Substitutions in a nanobody against a DUF1659 protein

The target is a DUF1659 domain-containing protein from Phascolarctobacterium.

Target sequence: MKGAENMTVSKNPTSLKLSMDVENGTNSLGAMQTKSTSVGSVRLDAEAAKCLAVTEAIGELMSHAVVNVYVTEKAELDKAE

Starting nanobody, numbered sequentially along the chain: QVQLVESGGGLVQAGGSLRLSCAASGFTDPPIGSWWYRQAPGKEREWVAAIFFEVETPWYADSVKGRFTISRDNAKNTVYLQMNSLKPEDTAVYYCNVADSERGLPLQQYWGQGTQVTVSA

In silico complex, binder last:
């Protein structure tokens, strides 16, 4: 029997994490720098639009411009045998 | 109609504790977040702690980390601020804020009337 490539494999999300890049000053050449900032774990059914609204609110609270917003999924892979 | 009801302020000696409450009603969906500001006499308003519906981990200003804890009771639609190890510099009017964002619309903020916290030496 061949390995997992010939079997049904399920993907079961277990967590979502929200993070963002914020402005973090300039380097010695005057180029804008960013810093990756963890926002936290979010609900598995979180809407992307609400996640963006959260980062907007955090940027206002911290007086930091938000440059990019990311959602990272962790998922478990299982064999169907 | 959105309504915010704040409670729990008062007078306490340094080292003591208080718990503030902010009950929110009138939202059709859970708001995106809630936070506390404070303003001492002659000073600018500063944020203290924030909690967001979609995010499990609260956020804190450096001045209160380790002493204050924000939490949410979704069944009661109420946000709490547990303030421990209080210092005279924590004396201020504390304001609850609730933010909502309807799809396609700017962030909408709602404010309470404030509750006085006074910490004596």
């Amino acid at each position: 029997m061949k390995g997992a490539e010939n079997m049904t494999v399920s993907k079961n999300p277990t967590s979502l994490k929200l993070s963002m890049d914020v402005e973090n000053g300039t380097n010695s050449l005057g180029a804008m720098q960013t810093k990756s900032t963890s926002v936290g774990s979010v609900r598995l059914d979180a809407e992307a639009a609400k996640c963006l609204a959260v980062t907007e609110a955090i940027g206002e609270l911290m007086s930091h411009a938000v440059v990019n917003v990311y959602v990272t999924e962790k998922a478990e892979l299982d064999k169907a045998e | 109609q959105v309504q915010l009801v704040e409670s729990g302020g008062g007078l306490v000696q340094a080292g003591g504790s208080l718990r503030l409450s902010c009950a929110a009603s009138g939202f059709t969906d859970p708001p995106i977040g809630s936070w506390w500001y404070r303003q001492a006499p002659g000073k600018e308003r500063e944020w203290v702690a924030a909690i967001f519906f979609e995010v499990e981990t609260p956020w804190y200003a450096d001045s209160v980390k380790g002493r204050f804890t924000i939490s949410r009771d979704n069944a009661k639609n109420t946000v709490y601020l547990q303030m421990n190890s209080l210092k005279p510099e924590d004396t201020a009017v504390y304001y609850c804020n609730v933010a909502d964002s309807e799809r396609g619309l700017p962030l909408q903020q709602y404010w309470g009337q404030g509750t006085q916290v006074t910490v004596s030496a």

All structures and binding outcomes here are computed, and none comes from a measurement.

The first mutant, P30E/E54A, is predicted to bind more tightly than the starting design. In CDR1, Pro30 only grazes the target's Lys50, whereas Glu30 forms a salt bridge with target Arg43 and a backbone hydrogen bond to Lys50. In CDR2, Ala54 gives up the salt bridge that Glu54 makes with Arg43, and its packing against target Ala46 and Lys50, but keeps the backbone hydrogen bond to Arg43. The acidic partner of Arg43 thus moves between loops. Binder Asp100 also pairs with Lys50. Neither substitution can be credited alone, and the double mutant becomes the reference.

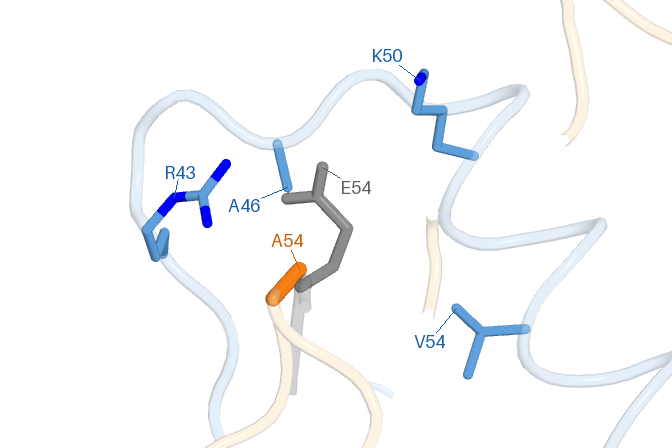
E54A near target Arg43, Ala46, Lys50 and Val54, with the old side chain gray, the new one orange and target residues blue. Here and below, any dashes link polar atoms that lie close in one sampled model; the discussion ignores those that don't recur across predictions.

A99G, in CDR3, is expected to help. Neither alanine nor glycine makes lasting contact with the target, but farther along the loop Leu107 now rests against target Glu56 and Gln109 hydrogen-bonds to target Glu60. Glycine permits more backbone conformations, which may let CDR3 settle against the helix bearing these residues. Gly99 joins the reference.

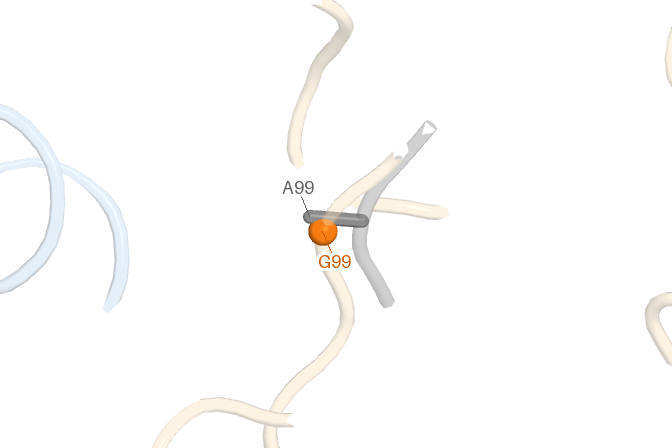
A99G, with no target residue near enough to be drawn.

With I32F/F52P, predicted affinity is far lower. In the reference, CDR1 Ile32 lies against target Ala53 and Val54, and CDR2 Phe52 covers target Val54, Ala57 and Ile58. Phe32 makes no stable contact, Pro52 reaches only Val54, and the nanobody sits differently, with its Tyr37 leaving target Leu61. Losing cover over this nonpolar helix face probably accounts for the drop, though the two substitutions cannot be separated. Neither is kept.

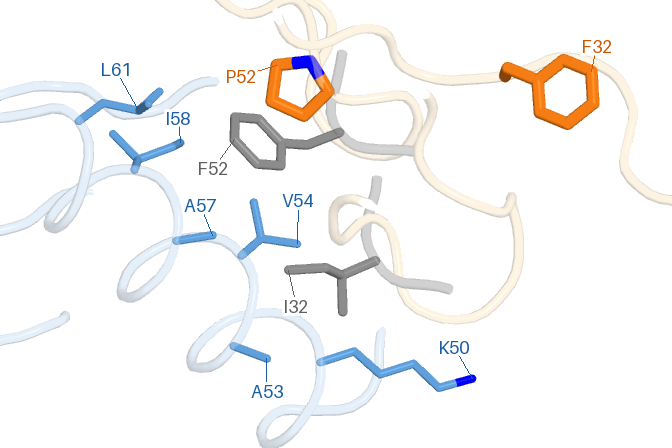
I32F/F52P beside target Lys50, Ala53, Val54, Ala57, Ile58 and Leu61.

The S101I mutant is expected to be a stronger binder. Ser101 in CDR3 merely brushes target Lys50 and Ala53, while isoleucine fits against Ala49 and Lys50. Lysine has a long hydrocarbon stem beneath its charged tip, so a larger nonpolar side chain plausibly buries useful surface here. Binder Leu105 also meets target Leu52 and Ala53, although binder Asp29 comes close to the like-charged target Glu47. The reference now carries Ile101.

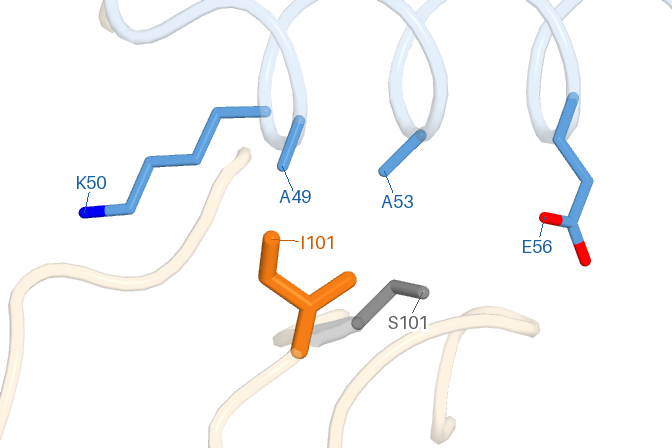
S101I with target Ala49, Lys50, Ala53 and Glu56.

I32L is predicted to bind more weakly. Ile32 touches target Lys50, Ala53 and Val54, and leucine keeps only the latter two. Binder Trp35 also loses target Ala57, and binder Asp29 loses a salt bridge to Lys50. The two side chains are isomers, so shape is the likely issue: isoleucine branches nearer the backbone and may better support the surrounding contacts. Ile32 stays.

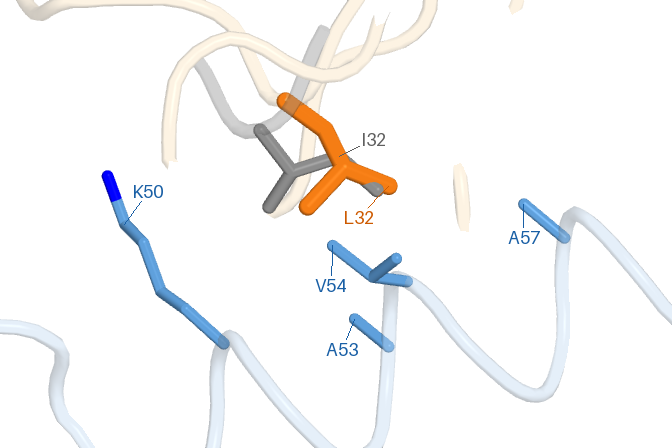
I32L facing target Lys50, Ala53, Val54 and Ala57.

I101R is expected to hurt badly. The arginine leaves target Ala49 and Lys50 and forms salt bridges with target Glu56 and Glu60. Meanwhile the binder's Asp29 and Ile32 both lose their hold on Lys50. Exposed salt bridges often yield little because water already solvates the charges well, and these apparently fail to repay the contacts lost around Lys50. The reference keeps Ile101.

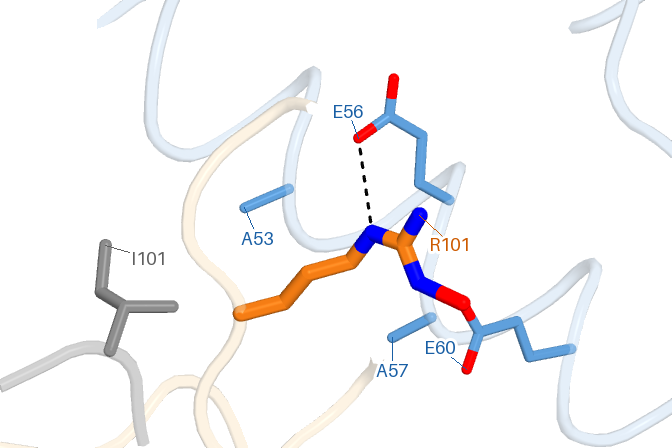
I101R near target Ala53, Glu56, Ala57 and Glu60, with the old binder superimposed on the new pose.

D29Y makes the nanobody less likely to bind, by the model. Asp29 in CDR1 has mixed surroundings, pairing with target Lys50 while lying near target Glu47. Tyrosine removes both the attraction and the repulsion and finds no contact of its own. In CDR3, Leu105 comes off the target and Leu107 loses its backbone hydrogen bond to target Glu56. The aspartate seems worthwhile on balance and is retained.

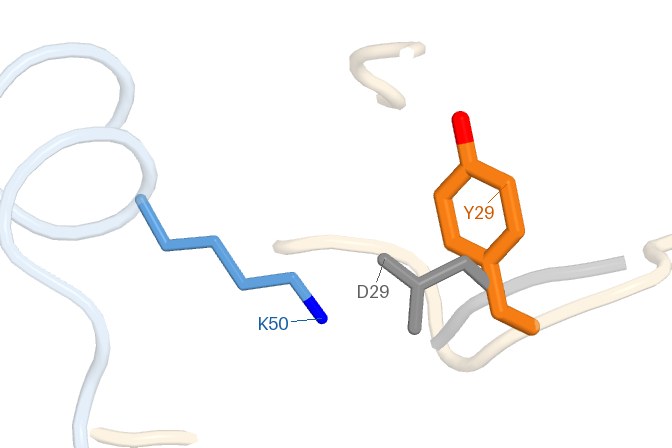
D29Y and target Lys50.

T57S leaves predicted affinity about where it was. This CDR2 position has no persistent contact with the target as either threonine or serine, so removing a methyl group has little to disturb. The reference is unchanged.

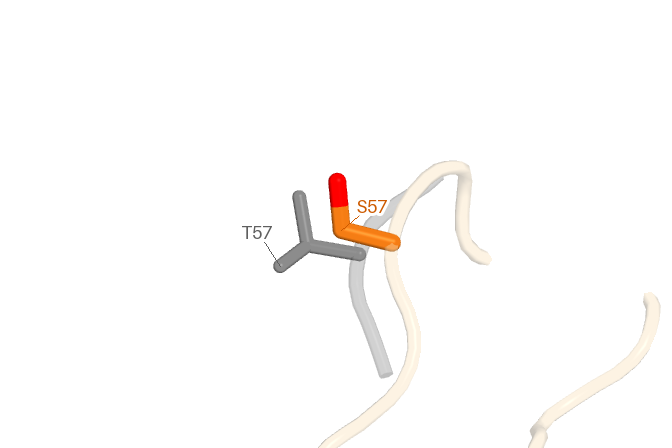
T57S, which has no target residue within drawing range.

E30R is expected to be a much weaker binder. Glu30 pairs with target Arg43 and makes a backbone hydrogen bond to target Lys50, whereas arginine only skims Lys50. Binder Asp29 loses its salt bridge as well, and framework Trp47 parts from target Met62. Placing a positive charge beside two basic target residues probably turns attraction into repulsion. Glu30 remains.

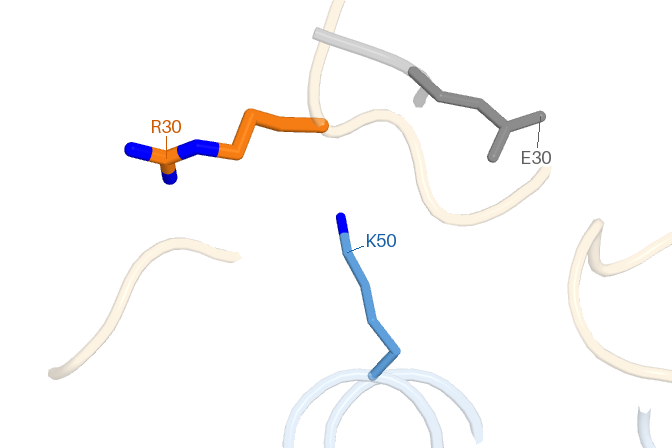
E30R next to target Lys50, with the old binder overlaid on the new pose.

For I32L/E102L, predicted affinity is lower. Position 102 in CDR3 stays clear of the target with either side chain. Leu32 this time touches target Lys50, Ala53 and Val54 just as isoleucine does, yet binder Trp35 again loses target Ala57 and binder Asp29 again loses Lys50. The resemblance to I32L alone suggests that leucine unsettles its neighbors and that E102L offers no rescue. Both are dropped.

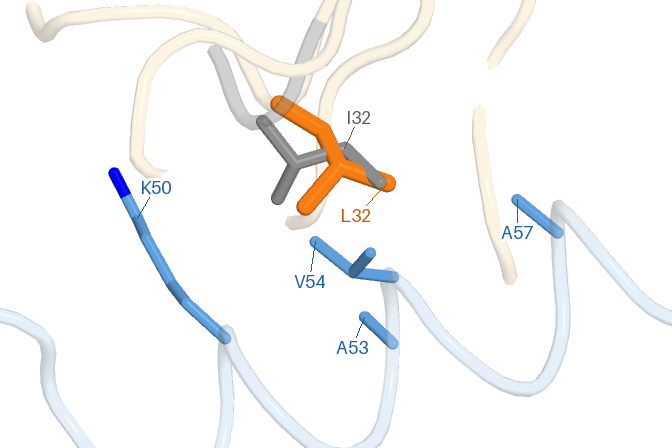
The I32L substitution of this mutant, with target Lys50, Ala53, Val54 and Ala57.

The I32D/L107N mutant is far less likely to bind, by the model. Asp32 gains a salt bridge to target Lys50 but abandons Ala53 and Val54. Asn107 loses the leucine's packing against target Glu56 and Ala57, along with its backbone hydrogen bond to Glu56. The nanobody shifts on the target, and its Asp29 and Glu30 let go of Lys50. Polar groups seem poorly suited to this largely nonpolar surface, though each substitution's share of the loss is unknown. The reference stands.

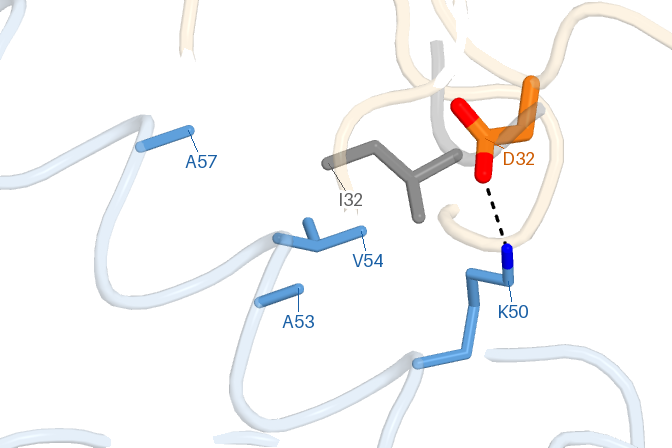
I32D among target Lys50, Ala53, Val54 and Ala57.

L105I is expected neither to help nor to hurt. Leu105 in CDR3 leans on target Leu52 and Ala53, and isoleucine holds on to neither. Those contacts appear to contribute little, which suggests that the earlier gain from S101I owes more to Ile101 itself. Leu105 is left in place.

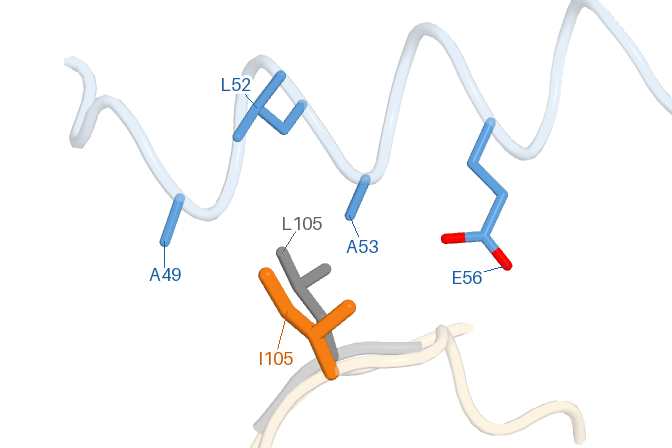
L105I near target Ala49, Leu52, Ala53 and Glu56.

A54S is predicted to bind about as tightly as the reference. Serine preserves the hydrogen bond between this position's backbone and that of target Arg43, and its hydroxyl adds no new contact. A bond between main chains needs no particular side chain, which fits the result. Ala54 is kept.

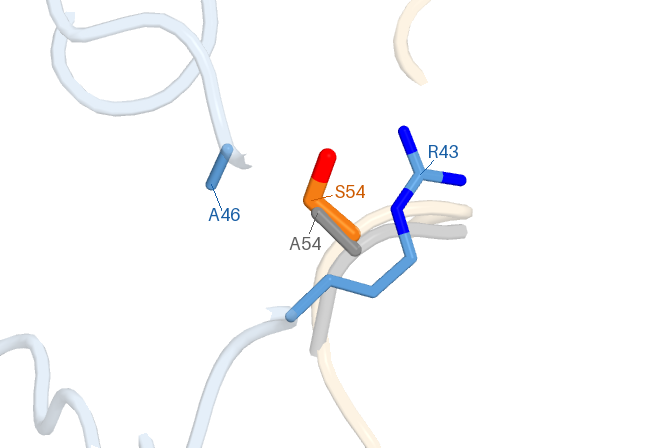
A54S beside target Arg43 and Ala46.

With E30V, the nanobody is predicted to bind much more weakly. Valine retains the backbone hydrogen bond to target Lys50 but cannot form a salt bridge with target Arg43. Since a neutral residue costs heavily here, as a positive one does, the glutamate's negative charge appears valuable in itself. The reference keeps Glu30.

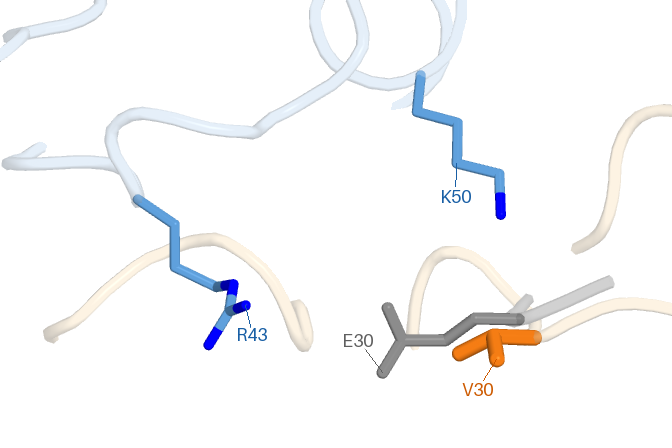
E30V with target Arg43 and Lys50.

A54V makes no appreciable difference to predicted affinity. Valine keeps the backbone hydrogen bond to target Arg43 and adds packing against target Ala46 and Lys50, with no evident return. Alanine, serine and valine all fare alike, suggesting that the backbone does the work at this position. Ala54 again stays.

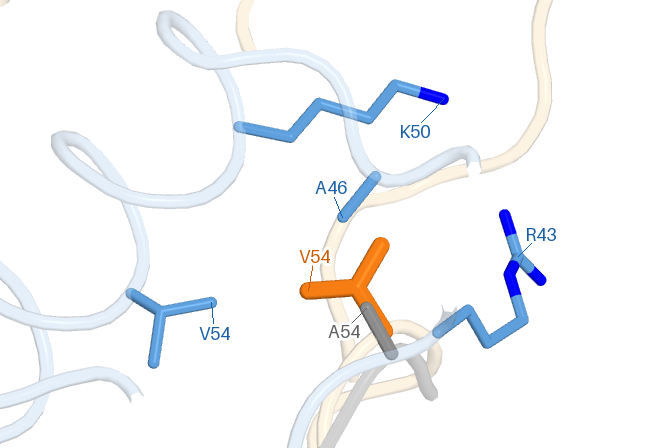
A54V near target Arg43, Ala46, Lys50 and Val54.

F53L is expected to hurt severely. Phe53 in CDR2 has only glancing contact with target Arg43, while leucine lies against that residue and makes a backbone hydrogen bond to it, so the local contacts do not explain the result. Elsewhere, binder Trp35 loses target Ala57, binder Glu56 loses its packing with target Ser41, and binder Leu107 loses its hydrogen bond to target Glu56. The aromatic ring may help hold the binding loops in shape. Phe53 is retained.

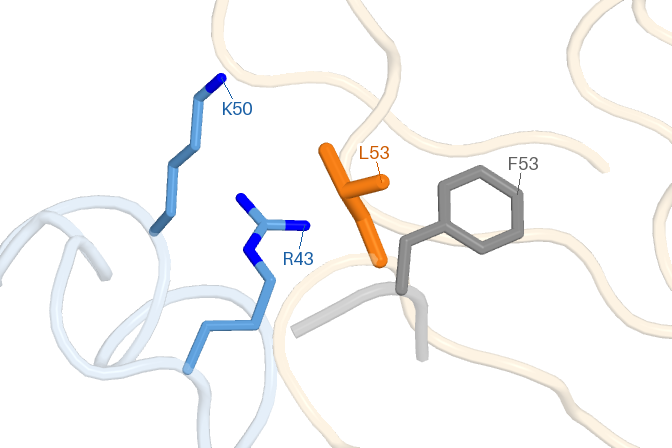
F53L alongside target Arg43 and Lys50.

The W59Y mutant is expected to be a weaker binder. Like tryptophan, tyrosine at this CDR2 position contacts target Val39, Ile58 and Met62, and it adds a hydrogen bond to the Val39 backbone. However, the hydrogen bonds from CDR3 Leu107 and Gln109 to target Glu56 and Glu60 disappear. The larger indole may fill the space between target strand and helix better, seating the whole nanobody more favorably. Trp59 stays in the reference.

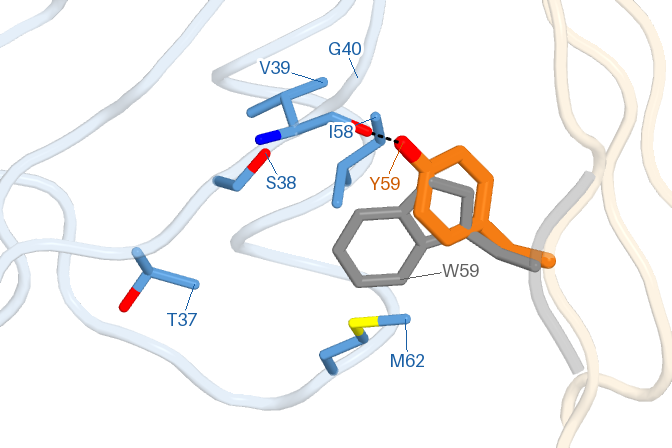
W59Y with target Thr37, Ser38, Val39, Gly40, Ile58 and Met62.

A50L lowers predicted affinity. At the base of CDR2, alanine and leucine alike only just reach target Leu61. With leucine, however, the binder's Trp35 and Tyr37 lose Leu61 and its Trp47 loses target Met62, while its Arg72 approaches the like-charged target Arg43. The added bulk probably crowds the aromatic cluster that receives this end of the helix. The substitution is not adopted.

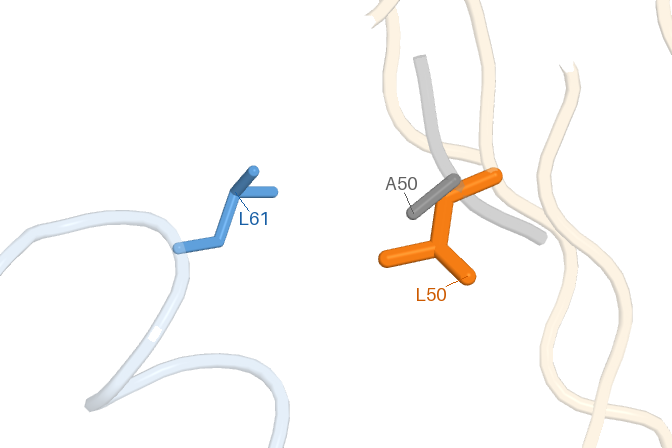
A50L and target Leu61.

The best design overall is P30E/E54A/A99G/S101I. Its modelled interface is confident, and it is predicted to bind much more tightly than the starting nanobody.

Final sequence: QVQLVESGGGLVQAGGSLRLSCAASGFTDEPIGSWWYRQAPGKEREWVAAIFFAVETPWYADSVKGRFTISRDNAKNTVYLQMNSLKPEDTAVYYCNVGDIERGLPLQQYWGQGTQVTVSA

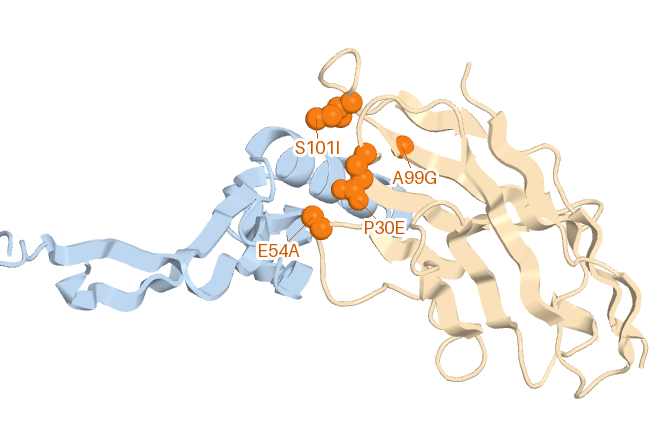
The whole final complex, with the target pale blue, the binder pale orange and the side chains that differ from the start as orange spheres.

Against this target, the predictions favor close nonpolar cover along the helix from Ala49 to Met62. Binder Ile101 takes target Ala49 and the stem of Lys50, Ile32 takes Ala53 and Val54, Phe52 spans Val54, Ala57 and Ile58, and Leu107 lies over Glu56 and Ala57. The binder's aromatic Trp35, Tyr37, Trp47 and Trp59 receive the far end around target Leu61 and Met62. Shape appears to matter, with isoleucine preferred to leucine at binder position 32 and tryptophan to tyrosine at 59.

The predictions also favor acidic side chains facing target Arg43 and Lys50, above all binder Glu30 and then Asp29. CDR2 adds backbone hydrogen bonds to target Ser41 and Arg43, with alanine, serine or valine all tolerated at position 54. Some residues with little direct contact matter too: glycine is preferred at binder position 99, phenylalanine at 53 and the small alanine at 50. The changes to avoid are removing or reversing the charge at binder position 30, adding bulk beside the aromatic cluster, and trading nonpolar contact with the helix for polar or charged groups, even when the trade creates a salt bridge.